# Editing a minibinder against a Rhizopus APSES-type domain

The surface covered on this target, an HTH APSES-type domain-containing protein from Rhizopus, has two charged flanks. Arginines and lysines line one side, acidic residues mark the other, and nonpolar side chains offer places to pack. A helical minibinder of 94 residues lies across it. All structures and binding effects described here are computed estimates, untested by experiment.

Target sequence: MDLNHSRPSLNVVDWEHENTACYQIEARDICVSRRQDNDMVNCTKLLNLAGLSRTRREAILNDEGHRVVARVGSMALKGVWLPLDRAKYLAETYGLTDLLYPLLVNDPSNFLSSQSN

Starting binder: NLSPEERRRYRNFFKRLARRVDDFFDRRRRRNGPPTDEEEMREQAIAFVLNRLIRAGSREDIRRLLRELFRKASPEQRRFIRRQLRELAREARQ

In silico complex, binder last:
């Protein structure tokens, strides 16, 4: 039985190219992912969720010192990945903390069984 | 609802479609440079629907998601996707 109100859905997907799994949350037709092996978060998608233009997103992301760019693989996983603490900062800055909370806590696995559906 | 075998077949089918669409987007970026904001939004919406198709659990969901996929795609993207669907369907019959 589905509840009447929706909660952000947390899933796990494999990223075969990188030999890791990712936590993934879907919101506003966007998937935001966090690698399990190093806790980096796809902040291109996070800033898309915030509604920023490509020019604004590039300016923000190019100013980050510890970034990794994924250029191959599925569209949901491509983008600029940042450390978890930088992702938390951006989420707070753009009002996404509550929306992305299950992805950004220390251990997202606590949300998988109660939020699969 | 789909049986486990049907679920596996559709998942594999839509994974192949998604890879072809991703390759199509990559080729256009290499040829034309970065997409405009409108183009990028459309590509992301298509990728989102394809991700949902890979996980779909019923024929009703698949039909709804396919309609959504075509509604979100540009005319060029629709022609490409339709061609890929035909090719993948032919391969699946073998």
């Amino acid at each position: 039985m589905d509840l009447n109100h929706s909660r952000p859905s947390l899933n796990v997907v494999d990223w075969e190219h990188e030999n890791t799994a990712c936590y993934q949350i879907e919101a506003r037709d966007i998937c935001v992912s966090r690698r399990q092996d190093n806790d980096m978060v796809n902040c291109t998608k996070l800033l898309n969720l915030a509604g920023l233009s490509r020019t604004r997103r590039e300016a923000i992301l190019n100013d980050e010192g510890h970034r990794v760019v994924a250029r191959v693989g599925s569209m949901a996983l491509k983008g600029v990945w940042l450390p978890l603490d930088r992702a938390k900062y951006l989420a707070e800055t753009y009002g996404l903390t509550d929306l992305l909370y299950p992805l950004l806590v220390n251990d997202p696995s606590n949300f998988l069984s109660s939020q699969s559906n | 609802n789909l049986s486990p075998e049907e679920r596996r077949r559709y998942r594999n089918f839509f994974k192949r479609l998604a890879r072809r669409v991703d390759d199509f987007f990559d080729r256009r970026r290499r040829r034309n440079g970065p997409p405009t904001d409108e183009e990028e939004m459309r590509e992301q919406a298509i990728a989102f629907v394809l991700n949902r198709l890979i996980r779909a659990g019923s024929r009703e969901d698949i039909r709804r998601l396919l309609r959504e996929l075509f509604r979100k795609a540009s005319p060029e993207q629709r022609r490409f996707i339709r061609r890929q669907l035909r090719e993948l369907a032919r391969e699946a019959r073998q």

Every edit is in the binder, and each variant is built on and compared with the current lead, initially the starting design.

## Asp22Glu and Arg52Asp

Asp22, in the first helix, rests against target Ser74, while Arg52, in the second, forms a salt bridge with target Glu26. Together these edits are predicted to impair binding. The variant has no reliable bound position, plausibly because Asp52 sets a negative charge against Glu26.

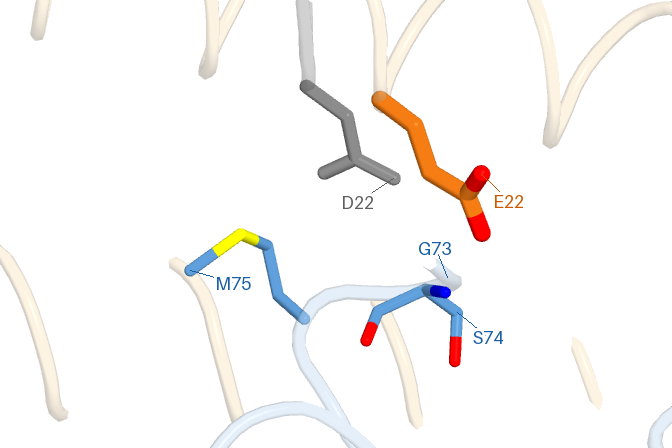
Asp22Glu near target Gly73, Ser74 and Met75, with the old side chain gray, the new one orange and target residues blue. Dashes in these pictures mark polar contacts in a single prediction; some don't hold up in repeat predictions, and the text doesn't count them.

## Asp26Pro and Arg55Met

Asp26, in the first helix, pairs with target Lys78, and Arg55, in the second, with target Glu26. The predicted effect is an impairment, with the binding mode left uncertain. Both charge pairs become impossible, and proline may also distort the helix.

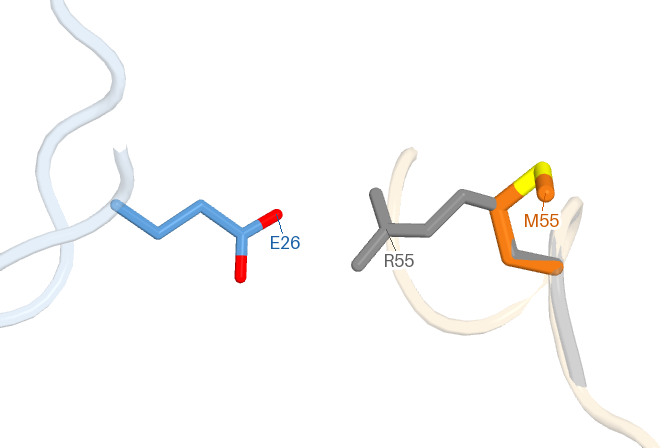
Arg55Met near target Glu26, with the variant overlaid on the earlier design's pose.

## Ala47Thr and Arg55Val

Ala47, in the second helix, packs against target Met75, and Arg55 bridges to target Glu26. This variant brings a predicted loss of affinity and cannot be placed with confidence. Valine offers Glu26 no charge, and both new residues are β-branched, which helices tend to disfavor.

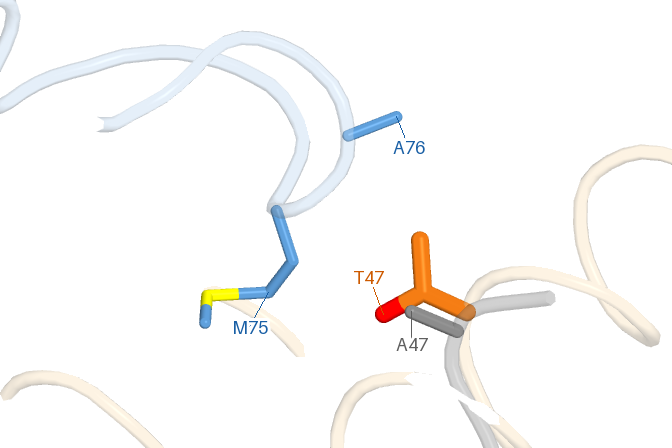
Ala47Thr beside target Met75 and Ala76.

## Glu43Val and Asn51His

Within the second helix, Glu43 lies against target Met75 and Asn51 grazes target Gln24, Glu26 and Cys31. The variant shows poorer predicted binding. No dependable complex emerges, and the original contacts do not reveal why.

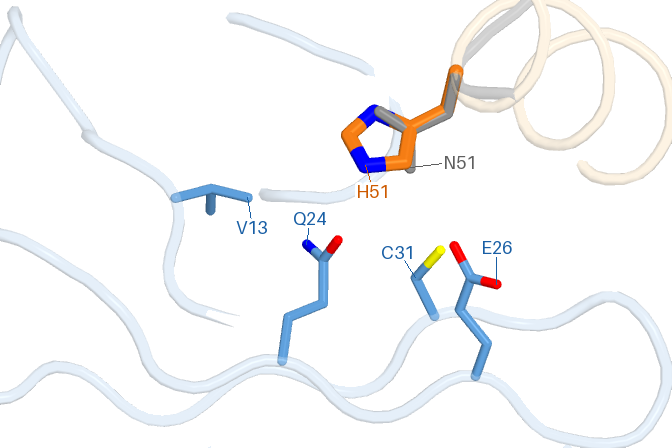
Asn51His among target Val13, Gln24, Glu26 and Cys31, overlaid on the earlier pose.

## Thr36Val and Phe48Arg

Thr36, in the loop between these helices, brushes target Arg54. Phe48, in the second helix, covers target Glu26, Asp29, Ile30 and Cys31. The edits make the binder less sticky in the model, with no convincing placement. Despite the nearby acids, arginine may suit the nonpolar Ile30 and Cys31 poorly.

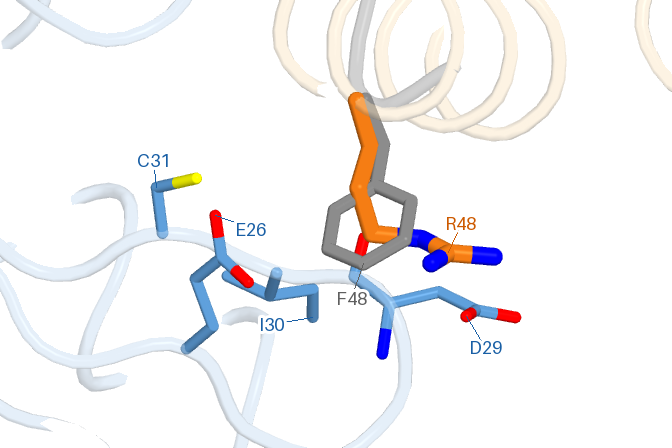
Phe48Arg against target Glu26, Asp29, Ile30 and Cys31, overlaid on the earlier pose.

## Asp22Glu and Gln44Asn

Asp22 touches target Ser74, and Gln44, in the second helix, hydrogen-bonds to target Asn48. Predicted engagement of the target stays about the same, and the lead is kept.

The longer Glu22 retains Ser74 and reaches target Met75 and Lys78, forming a salt bridge with the lysine. Asn44 exchanges its old partner for packing on target Ile30 and a hydrogen bond to target Lys45, while binder Asp37 meets target Ser53. These gains may merely offset the lost bond. Tolerance of Glu22 here casts suspicion on Arg52Asp in the first variant.

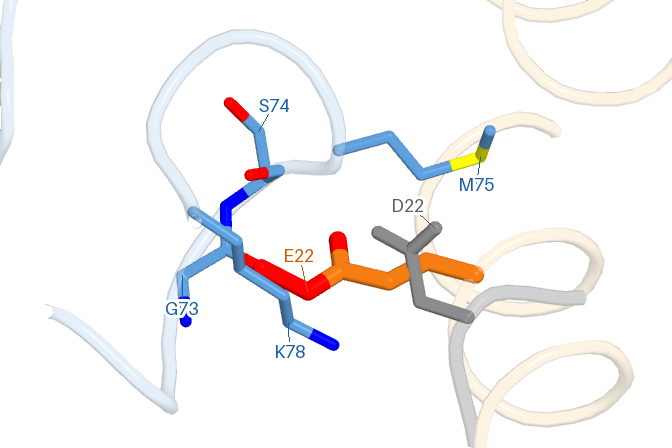
Asp22Glu with target Gly73, Ser74, Met75 and Lys78.

## Glu40Ser and Glu43Asn

Glu40, early in the second helix, forms salt bridges with target Arg54 and Arg57, and Glu43 leans on target Met75. The pair is expected to impair binding, and the bound arrangement is unresolved. Serine probably lacks the charge and reach to hold the arginines.

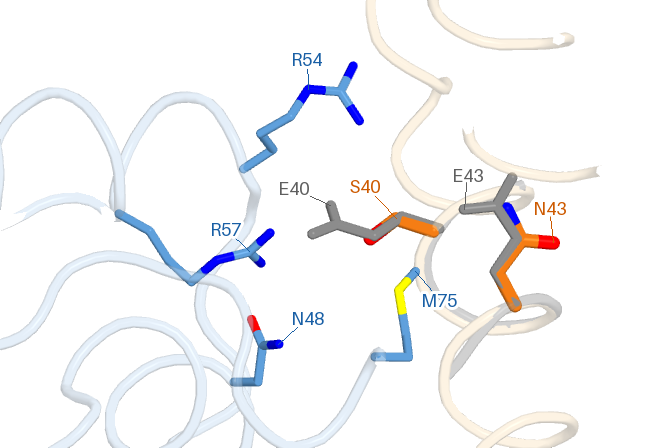
Glu40Ser and Glu43Asn near target Asn48, Arg54, Arg57 and Met75, overlaid on the earlier pose.

## Glu40Tyr and Gln44Phe

Aromatic rings replace Glu40, the partner of target Arg54 and Arg57, and Gln44, which bonds to target Asn48. The model indicates a probable impairment, without a trustworthy pose. Bulky, uncharged rings may crowd this polar patch.

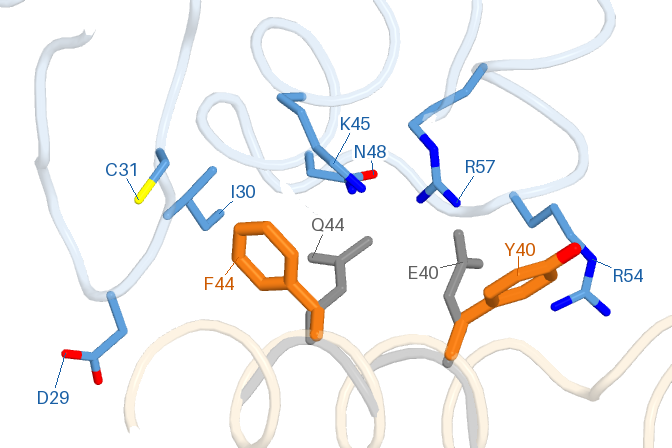
Gln44Phe and Glu40Tyr near target Ile30, Lys45, Asn48, Arg54 and Arg57, overlaid on the earlier pose.

## Glu40Asp and Glu43Met

These edits shorten the acid facing target Arg54 and Arg57 and put a nonpolar residue where Glu43 meets target Met75. Predicted affinity falls, and the binder finds no settled position. Aspartate keeps the charge, so reach may matter at position 40, although Met43 could also be responsible.

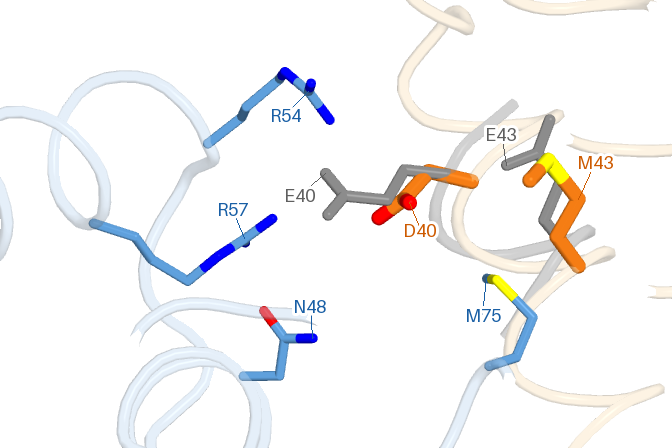
Glu40Asp and Glu43Met with target Asn48, Arg54, Arg57 and Met75.

## Thr36Asp and Asp37Thr

Thr36 only skims target Arg54, whereas Asp37, at the start of the second helix, engages both its backbone and its charged side chain. The variant shows poorer computed binding and an uncertain placement. An acid moved one position earlier apparently cannot stand in for Asp37.

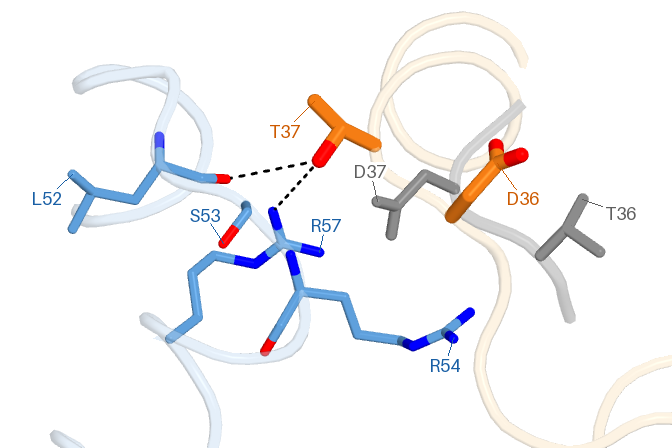
Asp37Thr and Thr36Asp beside target Leu52, Ser53, Arg54 and Arg57.

## Asp23Ala and Phe48Val

Asp23, in the first helix, has no lasting target contact, while Phe48 spans target Glu26, Asp29, Ile30 and Cys31. These edits make the binder far stickier in the model. Both are carried forward in a new lead.

Val48 keeps the contacts with Glu26, Asp29 and Ile30, and Ala23 stays clear of the target. Binder Met41 now packs on target Ile30, binder Ala45 on target Asp29, and binder Arg55 hydrogen-bonds to target Asn11. The smaller valine may let the whole helix sit closer. Alanine could also stabilize the first helix, so the credit cannot be divided.

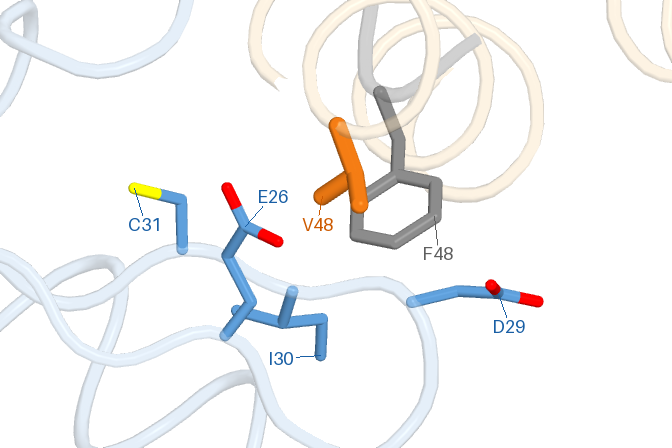
Phe48Val against target Glu26, Asp29, Ile30 and Cys31.

## Arg29Lys and Arg55Leu

Arg29, in the first helix, lightly touches target Met75. Arg55 packs and hydrogen-bonds with target Asn11 and pairs with target Glu26. Predicted engagement wanes sharply. Neither new residue keeps a steady target contact, and losing the richer interactions of Arg55 is the likelier cause.

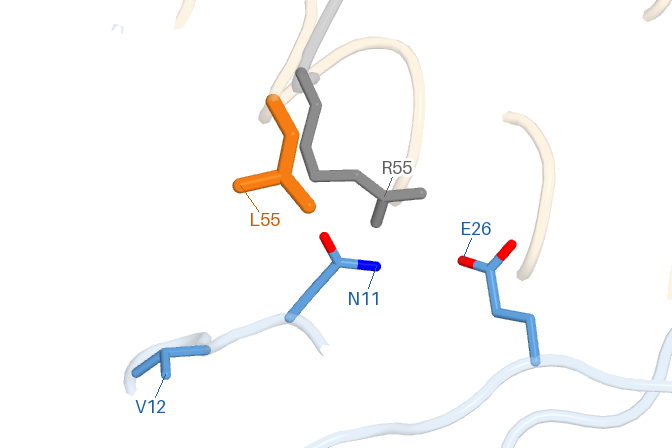
Arg55Leu near target Asn11, Val12 and Glu26.

## Asp26Asn and Arg55Lys

These conservative edits alter Asp26, paired with target Lys78, and Arg55, which links target Asn11 and Glu26. They are predicted to impair binding severely, leaving no credible pose. Asparagine gives up the charge, while lysine keeps its charge but lacks arginine's broad hydrogen-bonding tip. Either could account for the drop.

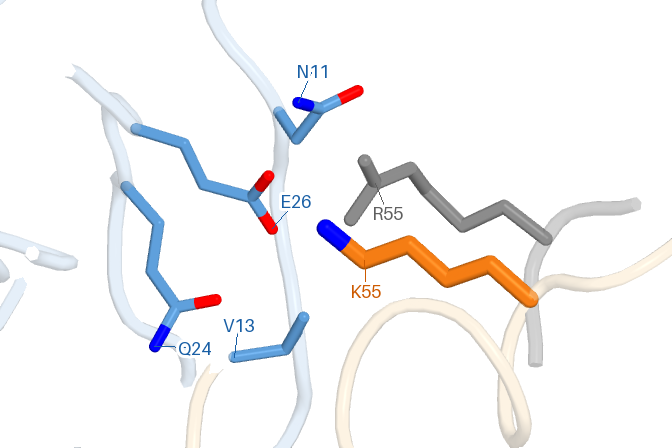
Arg55Lys with target Asn11, Val13, Gln24 and Glu26.

## Glu40Met and Glu43Asn

In the current lead, Glu40 hydrogen-bonds to target Asn48 besides bridging target Arg54 and Arg57, and Glu43 just reaches target Met75. The predicted result is an impairment. Met40 only grazes Asn48, and Asn43 keeps the faint Met75 contact. The vanished polar interactions at position 40 are the probable explanation.

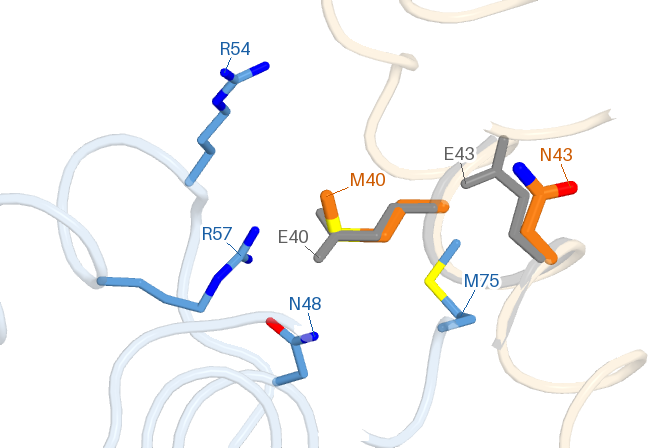
Glu40Met and Glu43Asn near target Asn48, Arg54, Arg57 and Met75.

## Asp26Tyr and Glu40Leu

Asp26 pairs with target Lys78, and Glu40 holds target Asn48, Arg54 and Arg57. The variant brings a large predicted loss of affinity, and its position on the target is doubtful. Removing both acids presumably leaves the basic flank short of partners.

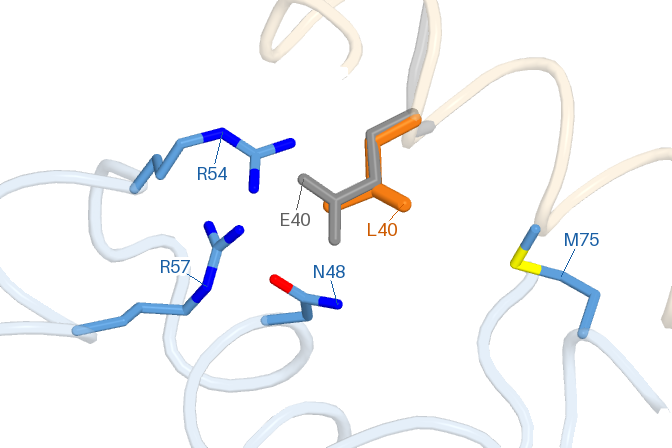
Glu40Leu near target Asn48, Arg54, Arg57 and Met75, overlaid on the earlier pose.

## Asp22Phe and Glu40Ile

Asp22 packs on target Ser74 and hydrogen-bonds to the backbone of target Met75, while Glu40 engages target Asn48, Arg54 and Arg57. The variant shows much poorer predicted binding, with no reliable complex. Neither nonpolar side chain can make hydrogen bonds or salt bridges, which likely explains the decline.

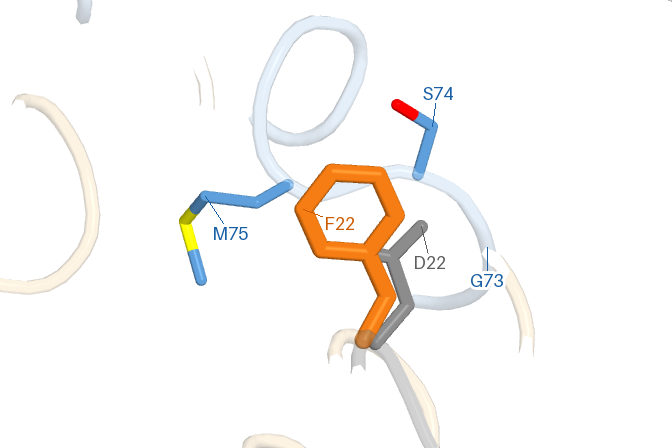
Asp22Phe beside target Gly73, Ser74 and Met75, overlaid on the earlier pose.

## Gln44Arg and Arg55Glu

Gln44 lies against target Lys45 and bonds to target Asn48, and Arg55 holds target Asn11 and Glu26. The edits leave the binder far less sticky in the model, and its placement is unclear. Each may introduce repulsion, Arg44 with Lys45 and Glu55 with Glu26.

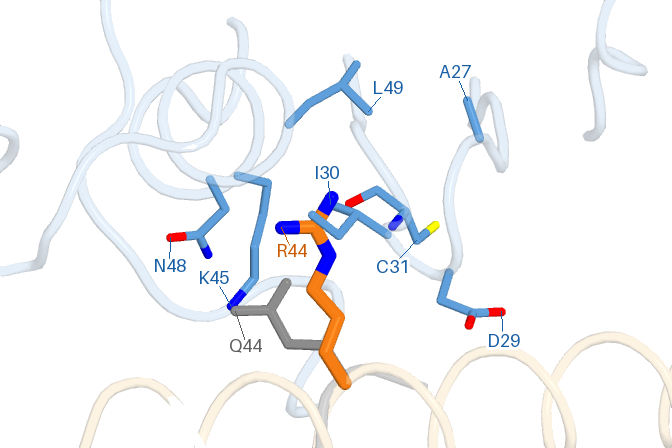
Gln44Arg near target Ile30, Cys31, Lys45 and Asn48, overlaid on the earlier pose.

## Gln44Asn and Ser74Asn

Gln44 contacts target Lys45 and Asn48. The binder's own Ser74, in a loop, has no persistent contact with the target. Predicted engagement intensifies, and both edits pass into a new lead.

Asn44 hydrogen-bonds to both Lys45 and Asn48, binder Asp37 gains packing on target Ser53, and Asn74 remains off the interface. The shorter amide may fit better now that Val48 is present. Its earlier pairing with Asp22Glu was neutral, however, and an indirect effect of Asn74 remains possible.

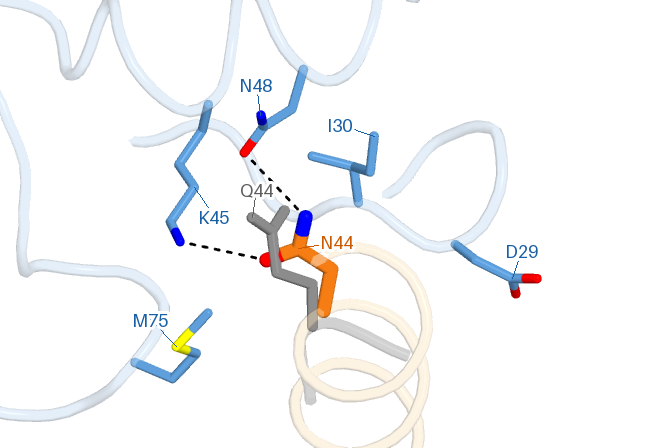
Gln44Asn among target Asp29, Ile30, Lys45, Asn48 and Met75.

## Arg29Phe and Arg55Tyr

Arg29 brushes target Met75, while Arg55 rests on target Asn11 and pairs with target Glu26. The pair is predicted to impair binding greatly. Phe29 makes no steady contact, and Tyr55 packs on target Val13 instead of the old partners. That packing seems a poor exchange for the salt bridge.

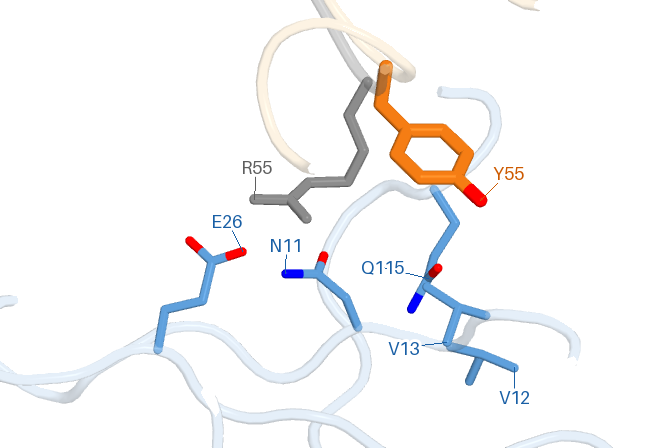
Arg55Tyr with target Asn11, Val12, Val13, Glu26 and Gln115.

## What the target asks of a binder

The best design overall carries Asp23Ala, Gln44Asn, Phe48Val and Ser74Asn. It is predicted to bind far better than the start, through a confidently modeled interface.

Final binder: NLSPEERRRYRNFFKRLARRVDAFFDRRRRRNGPPTDEEEMRENAIAVVLNRLIRAGSREDIRRLLRELFRKANPEQRRFIRRQLRELAREARQ

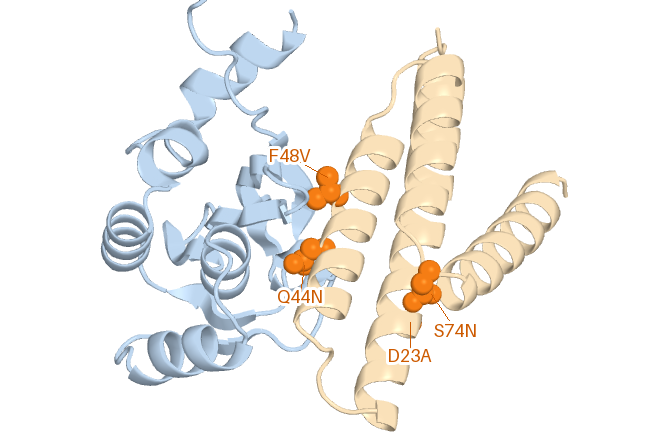
The final complex, with the target pale blue, the binder pale orange and side chains that differ from the start as orange spheres.

The predictions favor complementary charge on both flanks. Binder Asp37 and Glu40 meet target Arg54 and Arg57, and binder Asp26 meets target Lys78. On the acidic side, binder Arg52 and Arg55 pair with target Glu26. Every variant replacing Glu40 or Arg55 is predicted to bind worse, even with aspartate or lysine, so shape probably matters along with charge, though each carries a second edit.

Between the flanks, the models favor compact side chains: a small nonpolar Val48 over target Ile30 and Cys31, and a short amide at binder position 44 for target Lys45 and Asn48. Binder Phe25, Glu43 and Ala47 pack around target Met75, binder Met41 covers target Ile30, and an acid at binder position 22 suits target Ser74 and Met75.

The predictions argue against charges that match those on the facing surface, nonpolar replacements for the salt-bridging residues, and bulky side chains at binder positions 44 and 48.